# Nanobody variants against a Leptospira VapC toxin

The target is a type II toxin-antitoxin system VapC family toxin from Leptospira interrogans.

Target sequence: MIKSIALDTSAYSSFARGNSQIAGLVQQASYICIPFVVLGELRAGFLGGNQMQSNERNLMKFLNDQRVIILHSDDQTSHHYARIYIYLRKRGITIPQNDLWIAALIAQYNIKLCTTDKHFENIEFLNIEKIDND

Starting nanobody, numbered sequentially rather than by antibody convention: EVQLVESGGGLVQAGGFLRLSCELRGSISEHDGLAWFRQAPGKEREFVAGMFLNTEYAEFVKGRFTISRDNAKSTVYLQMSSLKPEDTAIYFCARVRLNGDIEDPSDPDYWGRGTQVTVSS

Predicted structure:
Amino acid sequence: MIKSIALDTSAYSSFARGNSQIAGLVQQASYICIPFVVLGELRAGFLGGNQMQSNERNLMKFLNDQRVIILHSDDQTSHHYARIYIYLRKRGITIPQNDLWIAALIAQYNIKLCTTDKHFENIEFLNIEKIDND
Amino acid sequence: EVQLVESGGGLVQAGGFLRLSCELRGSISEHDGLAWFRQAPGKEREFVAGMFLNTEYAEFVKGRFTISRDNAKSTVYLQMSSLKPEDTAIYFCARVRLNGDIEDPSDPDYWGRGTQVTVSS
């Protein structure tokens, strides 16, 4: 049973383009979690493009849904970050820093992450739902 | 570790009110769910009220009980009003991880020891 899911930047973008796999997961989940850093990445992308007002309006509509939770980091998140950092360092693997913070939140709350990004496959103890690109 | 300490139970007449408190100690994360369950003698533990993003209430207590949280005091409250004899039970505070179902009594990973509420007719 899918109780809560998280979307990274890639998964939200695919959802916004009408991806049926993510749409189904979003429809069935009790809560949809958006890591705070993902909002920054999305909005940076909106400002760099030519449809920023429409994209922002759609994001705000999504965030206003009663099931949507913005996940913020707290003191406990830093412990998960450090553990994953050392895990990856010992394996000689580097991932973007925002992805590392996302992974920390996923581990902290033990929630399924929807993503198109292969970087998360390097962290084997995470619960990952790989989303196919259209 | 996480510890949940309930207080505020007692004996009250039907139609009365009580406020239960649950002190939150230890590593409780911002997005953890917090819930009240109850267990009457000879019955299974059942959901009363809980909160993640939104508050949820069992059908039998809607309109009579209010759950709230005071983050500054690290405390969750259950304000109970219009109490009935069938509300007599041990009330438990519980932590539910964000990946769990707050209404499912099998999903909490931490429980308080409970506080007795007795409603006389």

All structures and binding outcomes described here are computed predictions, not measurements.

## Round 1: D32Y/F52M/G100N

In the starting nanobody, the first parent, D32 (CDR1) grazes target Y109, F52 (CDR2) rests against target Y31, and G100 (CDR3) brushes target K3. Predicted affinity for the D32Y/F52M/G100N variant drops sharply, and the parent is kept. No reliable complex emerges. Added bulk at 32 or 100 might disturb the loops, but the contacts identify no cause.

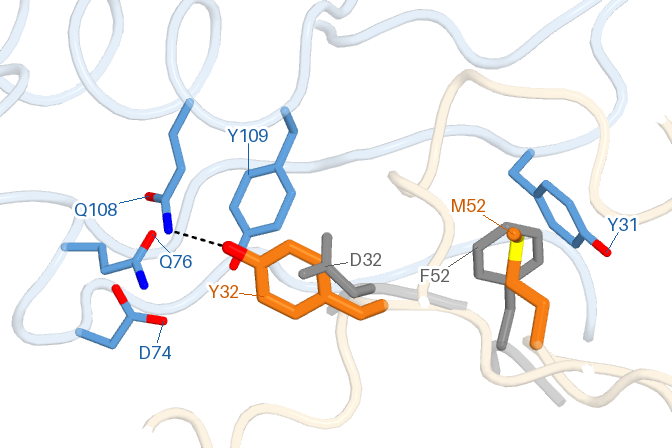
D32Y and F52M near target Y31 and Y109, with old side chains in gray, new ones in orange and target residues in blue. In every panel, a dashed line is a polar contact in that particular model; the discussion ignores those that don't recur across predictions.

## Round 2: E30Q/F52I/N54R

The backbone of binder E30 hydrogen-bonds to target D74, F52 lies against target Y31, and N54 hydrogen-bonds to the backbone of target Q66. With E30Q/F52I/N54R in place, the binder is predicted to outperform the parent, and it becomes the new parent.

Q30 and I52 preserve their predecessors' contacts, while R54 only skims target Y31 and Q66. Binder L53 gains packing against target Y31 and R67. Removing a negative charge beside target D74 may help, as may the extra packing, although no replacement is tested alone.

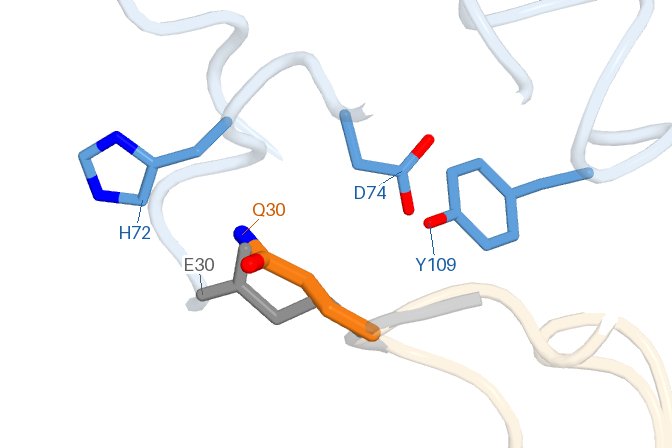
E30Q with target H72, D74 and Y109.

## Round 3: Q30S/L53F/G100E

Binder Q30 bonds through its backbone to target D74, L53 nestles among target Y31, R67 and I69, and G100 has no stable partner. With Q30S/L53F/G100E in place, predicted binding stays about level, so the parent remains.

S30 keeps the backbone bond and adds hydrogen bonding and packing with target D74. E100 forms a salt bridge with target K3, while F53 retains target Y31 and I69 but loses R67. The new polar contacts may do little more than repay the cost of displacing water.

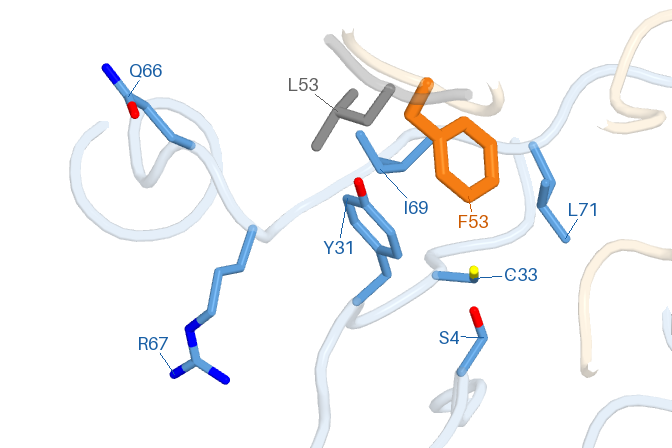
L53F with target Y31, R67 and I69.

## Round 4: D32M/L53N/L98S

Binder D32 lightly touches target Y109, and L53 contacts target Y31, R67 and I69. L98, in CDR3, sits against target Y109 and I111, with its backbone hydrogen-bonded to target S4. Predicted affinity for D32M/L53N/L98S goes down steeply, and the variant is dropped. Its position on the target is uncertain. Exchanging two leucines for smaller polar residues probably removes useful hydrophobic packing.

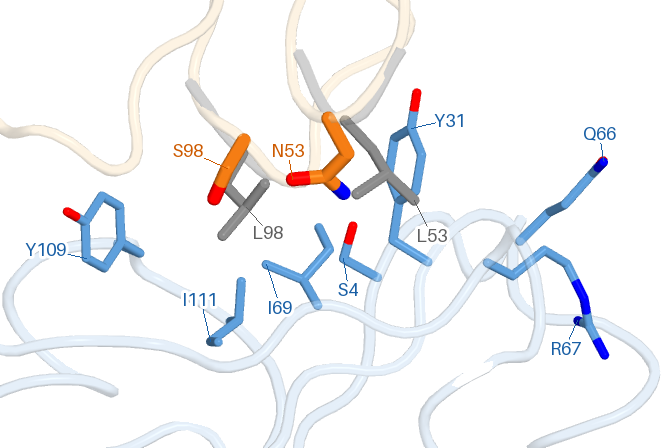
L98S and L53N, overlaid on the parent's pose, with target Y31, I69, Y109 and I111.

## Round 5: Q30E/H31L/D101G

Binder H31 lies against target I69, L71 and Y109, and hydrogen-bonds to the backbone of target H72 and, through its own backbone, to Y109. Q30 bonds to target D74, and D101 has no lasting contact. With Q30E/H31L/D101G in place, the binder is predicted to underperform the parent badly and is set aside.

No dependable pose is found. Leucine cannot supply histidine's side-chain hydrogen bond, and E30 returns a negative charge to the vicinity of target D74. Either could contribute.

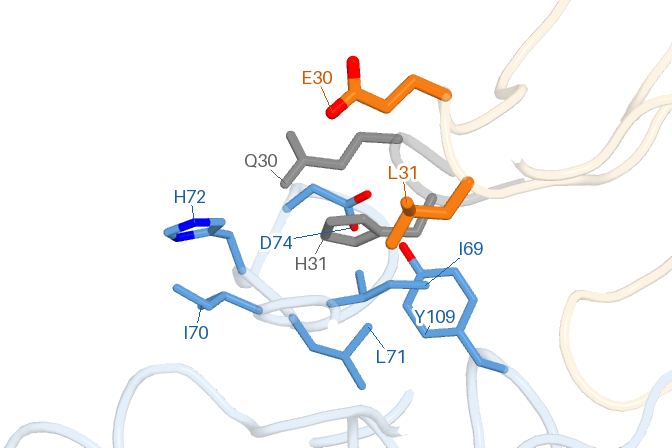
H31L and Q30E with target L71, H72, D74 and Y109.

## Round 6: H31Y/R97Y/L98D

Binder H31 and L98 both lean on target Y109, and R97 hydrogen-bonds to the backbone of target Q108. With H31Y/R97Y/L98D in place, predicted binding falls markedly, leaving the parent unchanged. The variant cannot be placed reliably. Aspartate at 98 would bring charge to a largely nonpolar surface, and tyrosine may be too long to reproduce the H31 bond to target H72.

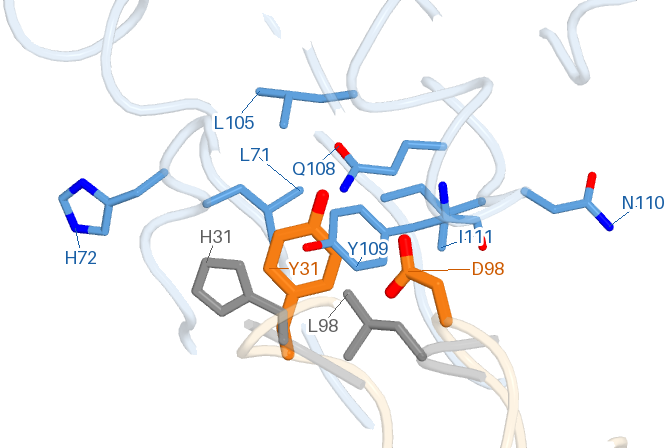
H31Y and L98D, overlaid on the parent's pose, with target L71, H72, Y109 and I111.

## Round 7: H31S/L98A/D101P

Between them, binder H31 and L98 cover target I69, L71, Y109 and I111, whereas D101 has no steady partner. Predicted affinity for H31S/L98A/D101P is much lower, and the parent stands. No convincing complex results. Serine and alanine are probably too short to cover this patch, and proline may also constrain CDR3.

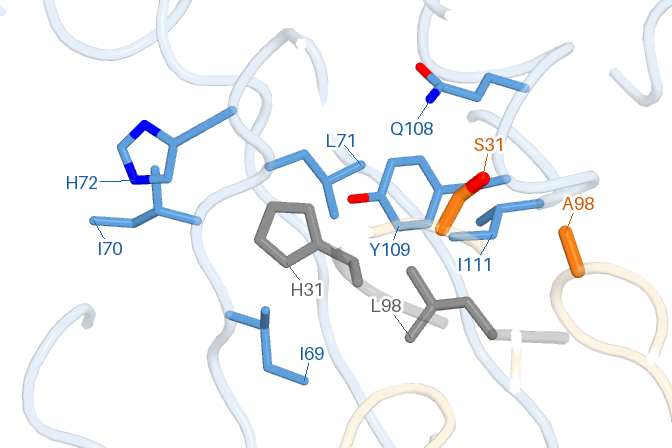
H31S and L98A with target I69, L71, Y109 and I111.

## Round 8: Q30E/I52T/L98G

Binder Q30 bonds to target D74, I52 touches target Y31, and L98 meets target S4, Y109 and I111. With Q30E/I52T/L98G in place, the binder is predicted to trail the parent by a wide margin and is not retained.

Its binding mode is unresolved. The starting design docks with E30, so suspicion falls more on the reduced hydrophobic surface at 52 and 98. Glycine also makes a loop more flexible.

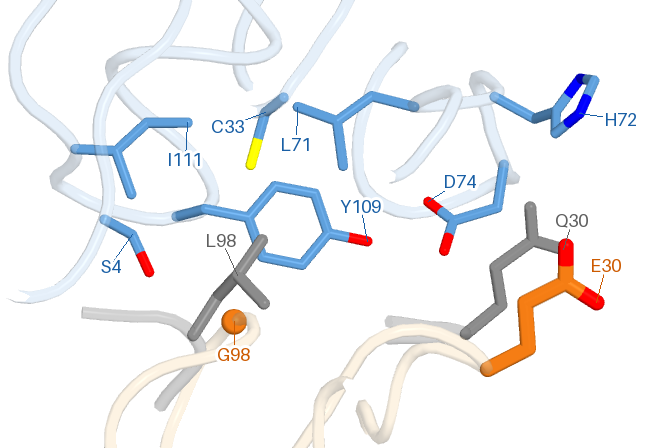
L98G and Q30E, overlaid on the parent's pose, with target D74, Y109 and I111.

## Round 9: S27G/L98S/N99S

Binder S27 skims target Q76, L98 rests on target Y109 and I111, and N99 hydrogen-bonds to the backbone of target N110. With S27G/L98S/N99S in place, predicted binding falls steeply, and the parent is kept. No credible pose appears. L98S recurs from round 4 with different companions, which strengthens the case for leucine without isolating its effect.

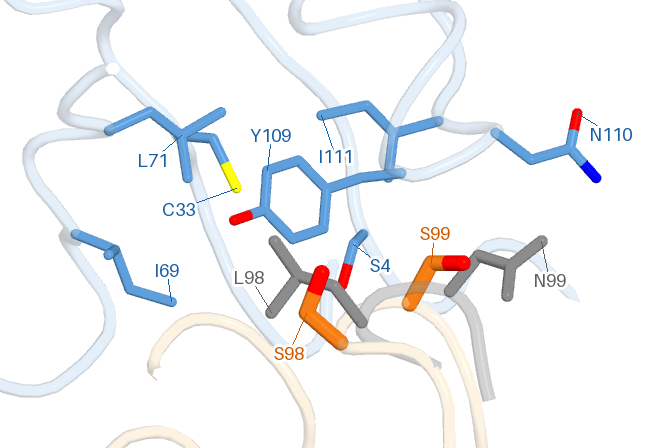
L98S and N99S, overlaid on the parent's pose, with target Y109, N110 and I111.

## Round 10: S29D/Y57A/E103S

Binder S29 (CDR1) hydrogen-bonds to target Q108 and lies against target Y109. Neither Y57 (CDR2) nor E103 (CDR3) contacts the target consistently. Predicted affinity for S29D/Y57A/E103S goes up, and this variant becomes the parent.

D29 hydrogen-bonds to target Y109 and still rests against it, despite sitting near the like-charged target D74. A57 grazes target Q66, and S103 remains without a partner. Elsewhere, binder H31 gains packing with target H72, R54 gains a hydrogen bond to it, and I52 moves onto target I69. The backbone bonds from binder Q30 to target D74 and from binder H31 to target Y109 disappear, as does binder L53's contact with target Y31. This redistribution suggests that the whole nanobody reseats, with no single replacement clearly responsible.

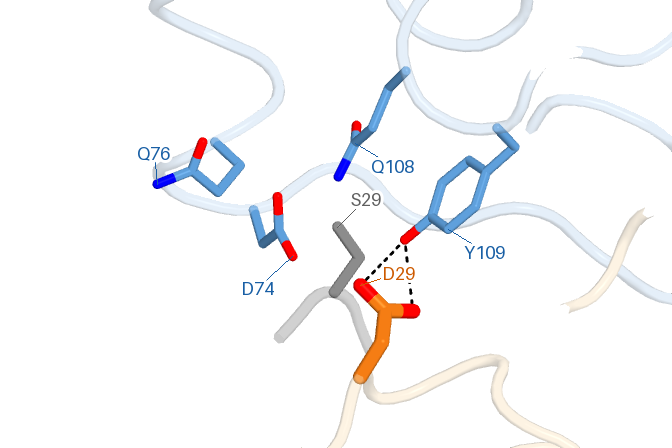
S29D with target D74, Q108 and Y109.

## Round 11: D29E/I52A/I102V

Binder D29 bonds to target Y109, I52 contacts target I69, and I102 lies against target Y31, hydrogen-bonding to it through the backbone. With D29E/I52A/I102V in place, the binder is predicted to fall far short of the parent and is discarded. No trustworthy complex forms. The longer acid may misplace the hydrogen bond, while alanine and valine both offer less surface for packing.

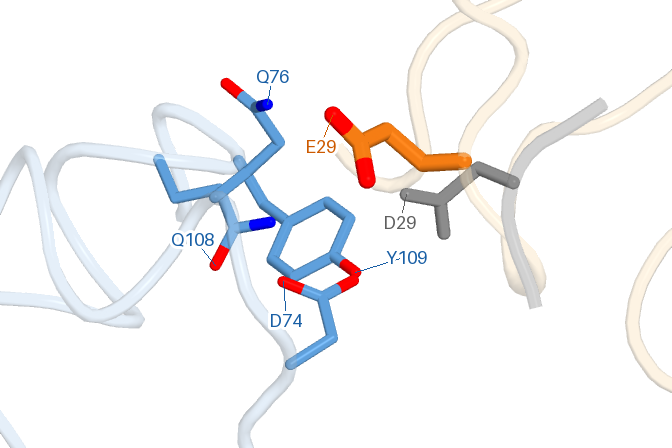
D29E with target D74, Q108 and Y109.

## Round 12: I52L/R54T/D101F

Binder I52 touches target I69, while R54 and D101 lie against and hydrogen-bond to target H72 and S30, respectively. With I52L/R54T/D101F in place, predicted binding falls substantially, so the parent stays.

L52 shifts to target Y31, T54 has no stable contact, and F101 settles against target M1 and K3. Binder H31 regains its backbone bond to target Y109 but loses packing with target H72. The bonds from binder D29 to target Y109 and from binder E59 to target Q66 also break. The new packing apparently cannot compensate for these losses.

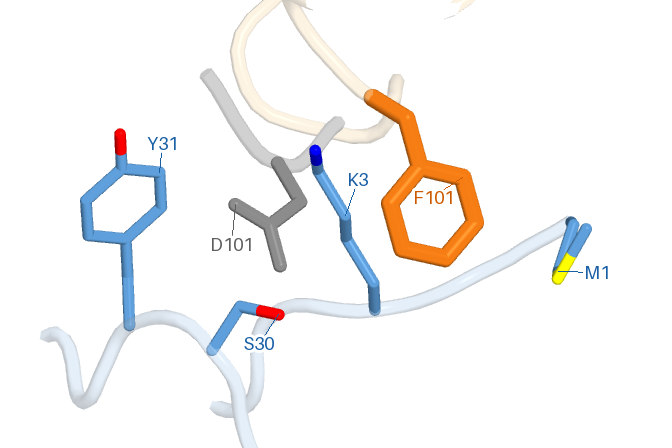
D101F with target M1, K3 and S30.

## Round 13: Q30I/A57Y/S106G

Binder Q30 now hydrogen-bonds to the backbone of target H72, A57 brushes target Q66, and S106 has no regular partner. Predicted affinity for Q30I/A57Y/S106G drops sharply, and the parent is retained. The pose is uncertain. Isoleucine lacks a side-chain hydrogen-bonding group, and the restored tyrosine may no longer fit near target Q66.

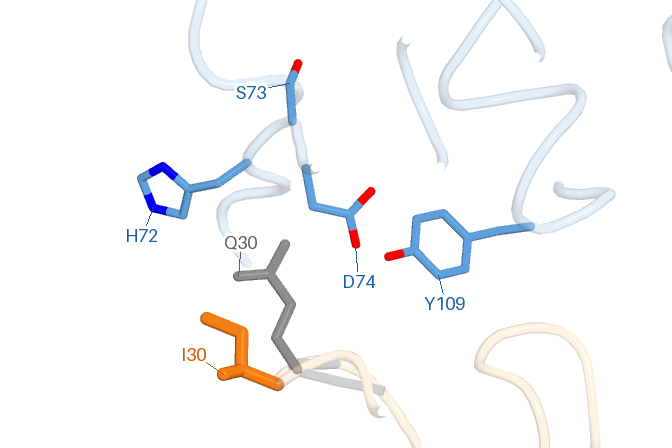
Q30I with target H72, S73 and D74.

## Round 14: H31T/R54K/E59K

Binder H31 and R54 both hydrogen-bond to target H72, with H31 also covering target L71 and Y109. The E59 backbone bonds to target Q66. With H31T/R54K/E59K in place, the binder is predicted to underperform the parent severely and goes no further. No reliable placement emerges. Losing both the histidine ring and the arginine guanidinium plausibly weakens the hold on target H72, although the charge reversal at 59 may matter too.

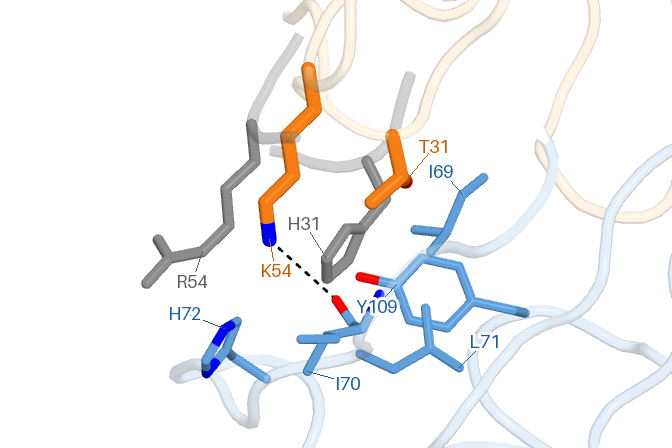
H31T and R54K with target L71, H72 and Y109.

## Round 15: A57S/D101S/D107L

Binder A57 just reaches target Q66, D101 hydrogen-bonds to target S30, and D107 forms a salt bridge with target K3. With A57S/D101S/D107L in place, predicted binding falls heavily, and the parent holds. The complex is poorly defined. Removing two CDR3 carboxylates probably costs attraction to target K3, with which leucine cannot form an ion pair.

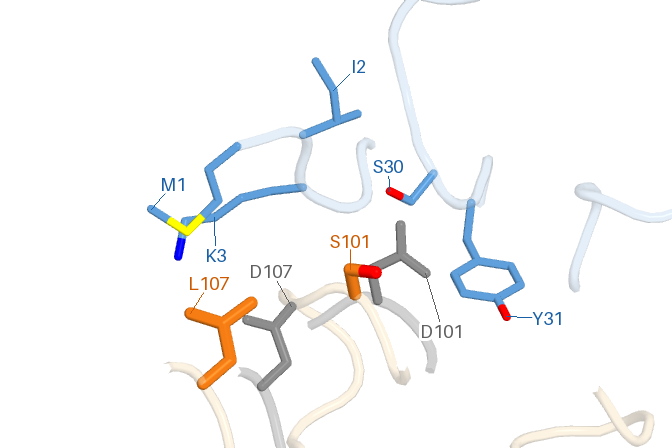
D101S and D107L with target K3 and S30.

## Round 16: T55L/N99D/D107F

Binder T55 rests on target I69, N99 makes glancing contacts with target K3, S4, Y109, N110 and I111, and D107 pairs with target K3. Predicted affinity for T55L/N99D/D107F is far lower, and the parent is kept. Again, no convincing pose is obtained. Loss of the salt bridge is a possible cause shared with round 15, but the accompanying replacements prevent a firm assignment.

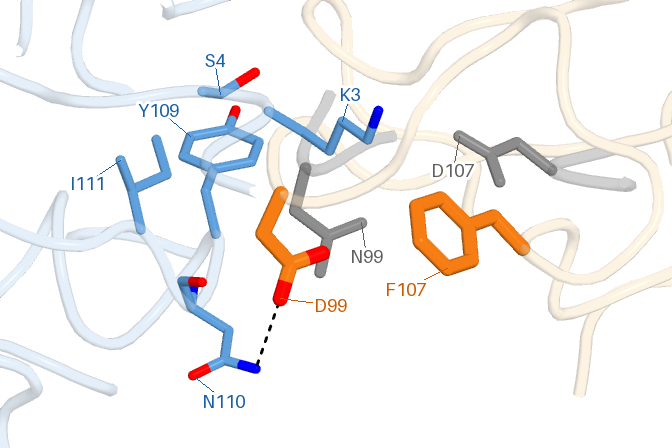
N99D and D107F with target K3, Y109 and N110.

## The resulting design and what the predictions favor

The best design comes from round 10 and carries S29D/E30Q/F52I/N54R/Y57A/E103S. It is predicted to bind much better than the starting nanobody, with moderate confidence in the modelled interface.

Final sequence: EVQLVESGGGLVQAGGFLRLSCELRGSIDQHDGLAWFRQAPGKEREFVAGMILRTEAAEFVKGRFTISRDNAKSTVYLQMSSLKPEDTAIYFCARVRLNGDISDPSDPDYWGRGTQVTVSS

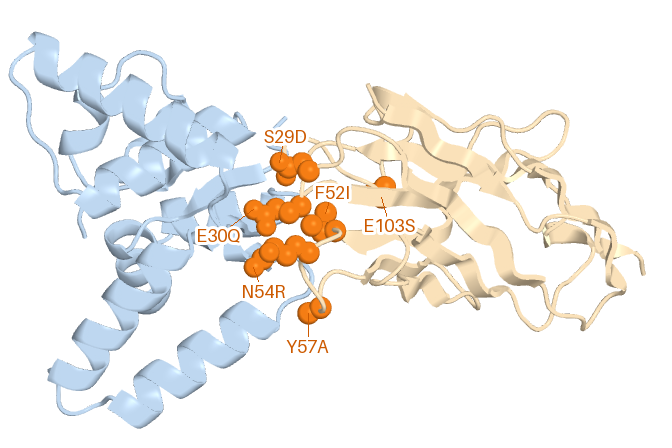
The final complex, with the target in pale blue, the binder in pale orange and side chains that differ from the start as orange spheres.

The predictions favor a binder that covers the target's strand residues Y31, C33, I69 and L71 and the helical Y109. Binder H31 combines ring packing with a hydrogen bond, and L98 supplies a sizeable hydrophobic side chain. Binder I52 and T55 cover target I69, while I102 and framework F60 lie against target Y31.

Around this patch, the favored side chains are polar: binder D29 for target Y109, Q30 and R54 for target H72, D101 for target S30, and acidic D104 and D107 for target K3. Extra polar contacts do not necessarily raise predicted affinity, as round 3 shows.

The changes to avoid are replacing binder H31, making position 98 small or polar, shrinking position 52 to alanine or threonine, and putting a hydrophobic residue at 107. Every variant with such a change is predicted to bind far worse, although each carries other replacements, so these preferences remain inferences.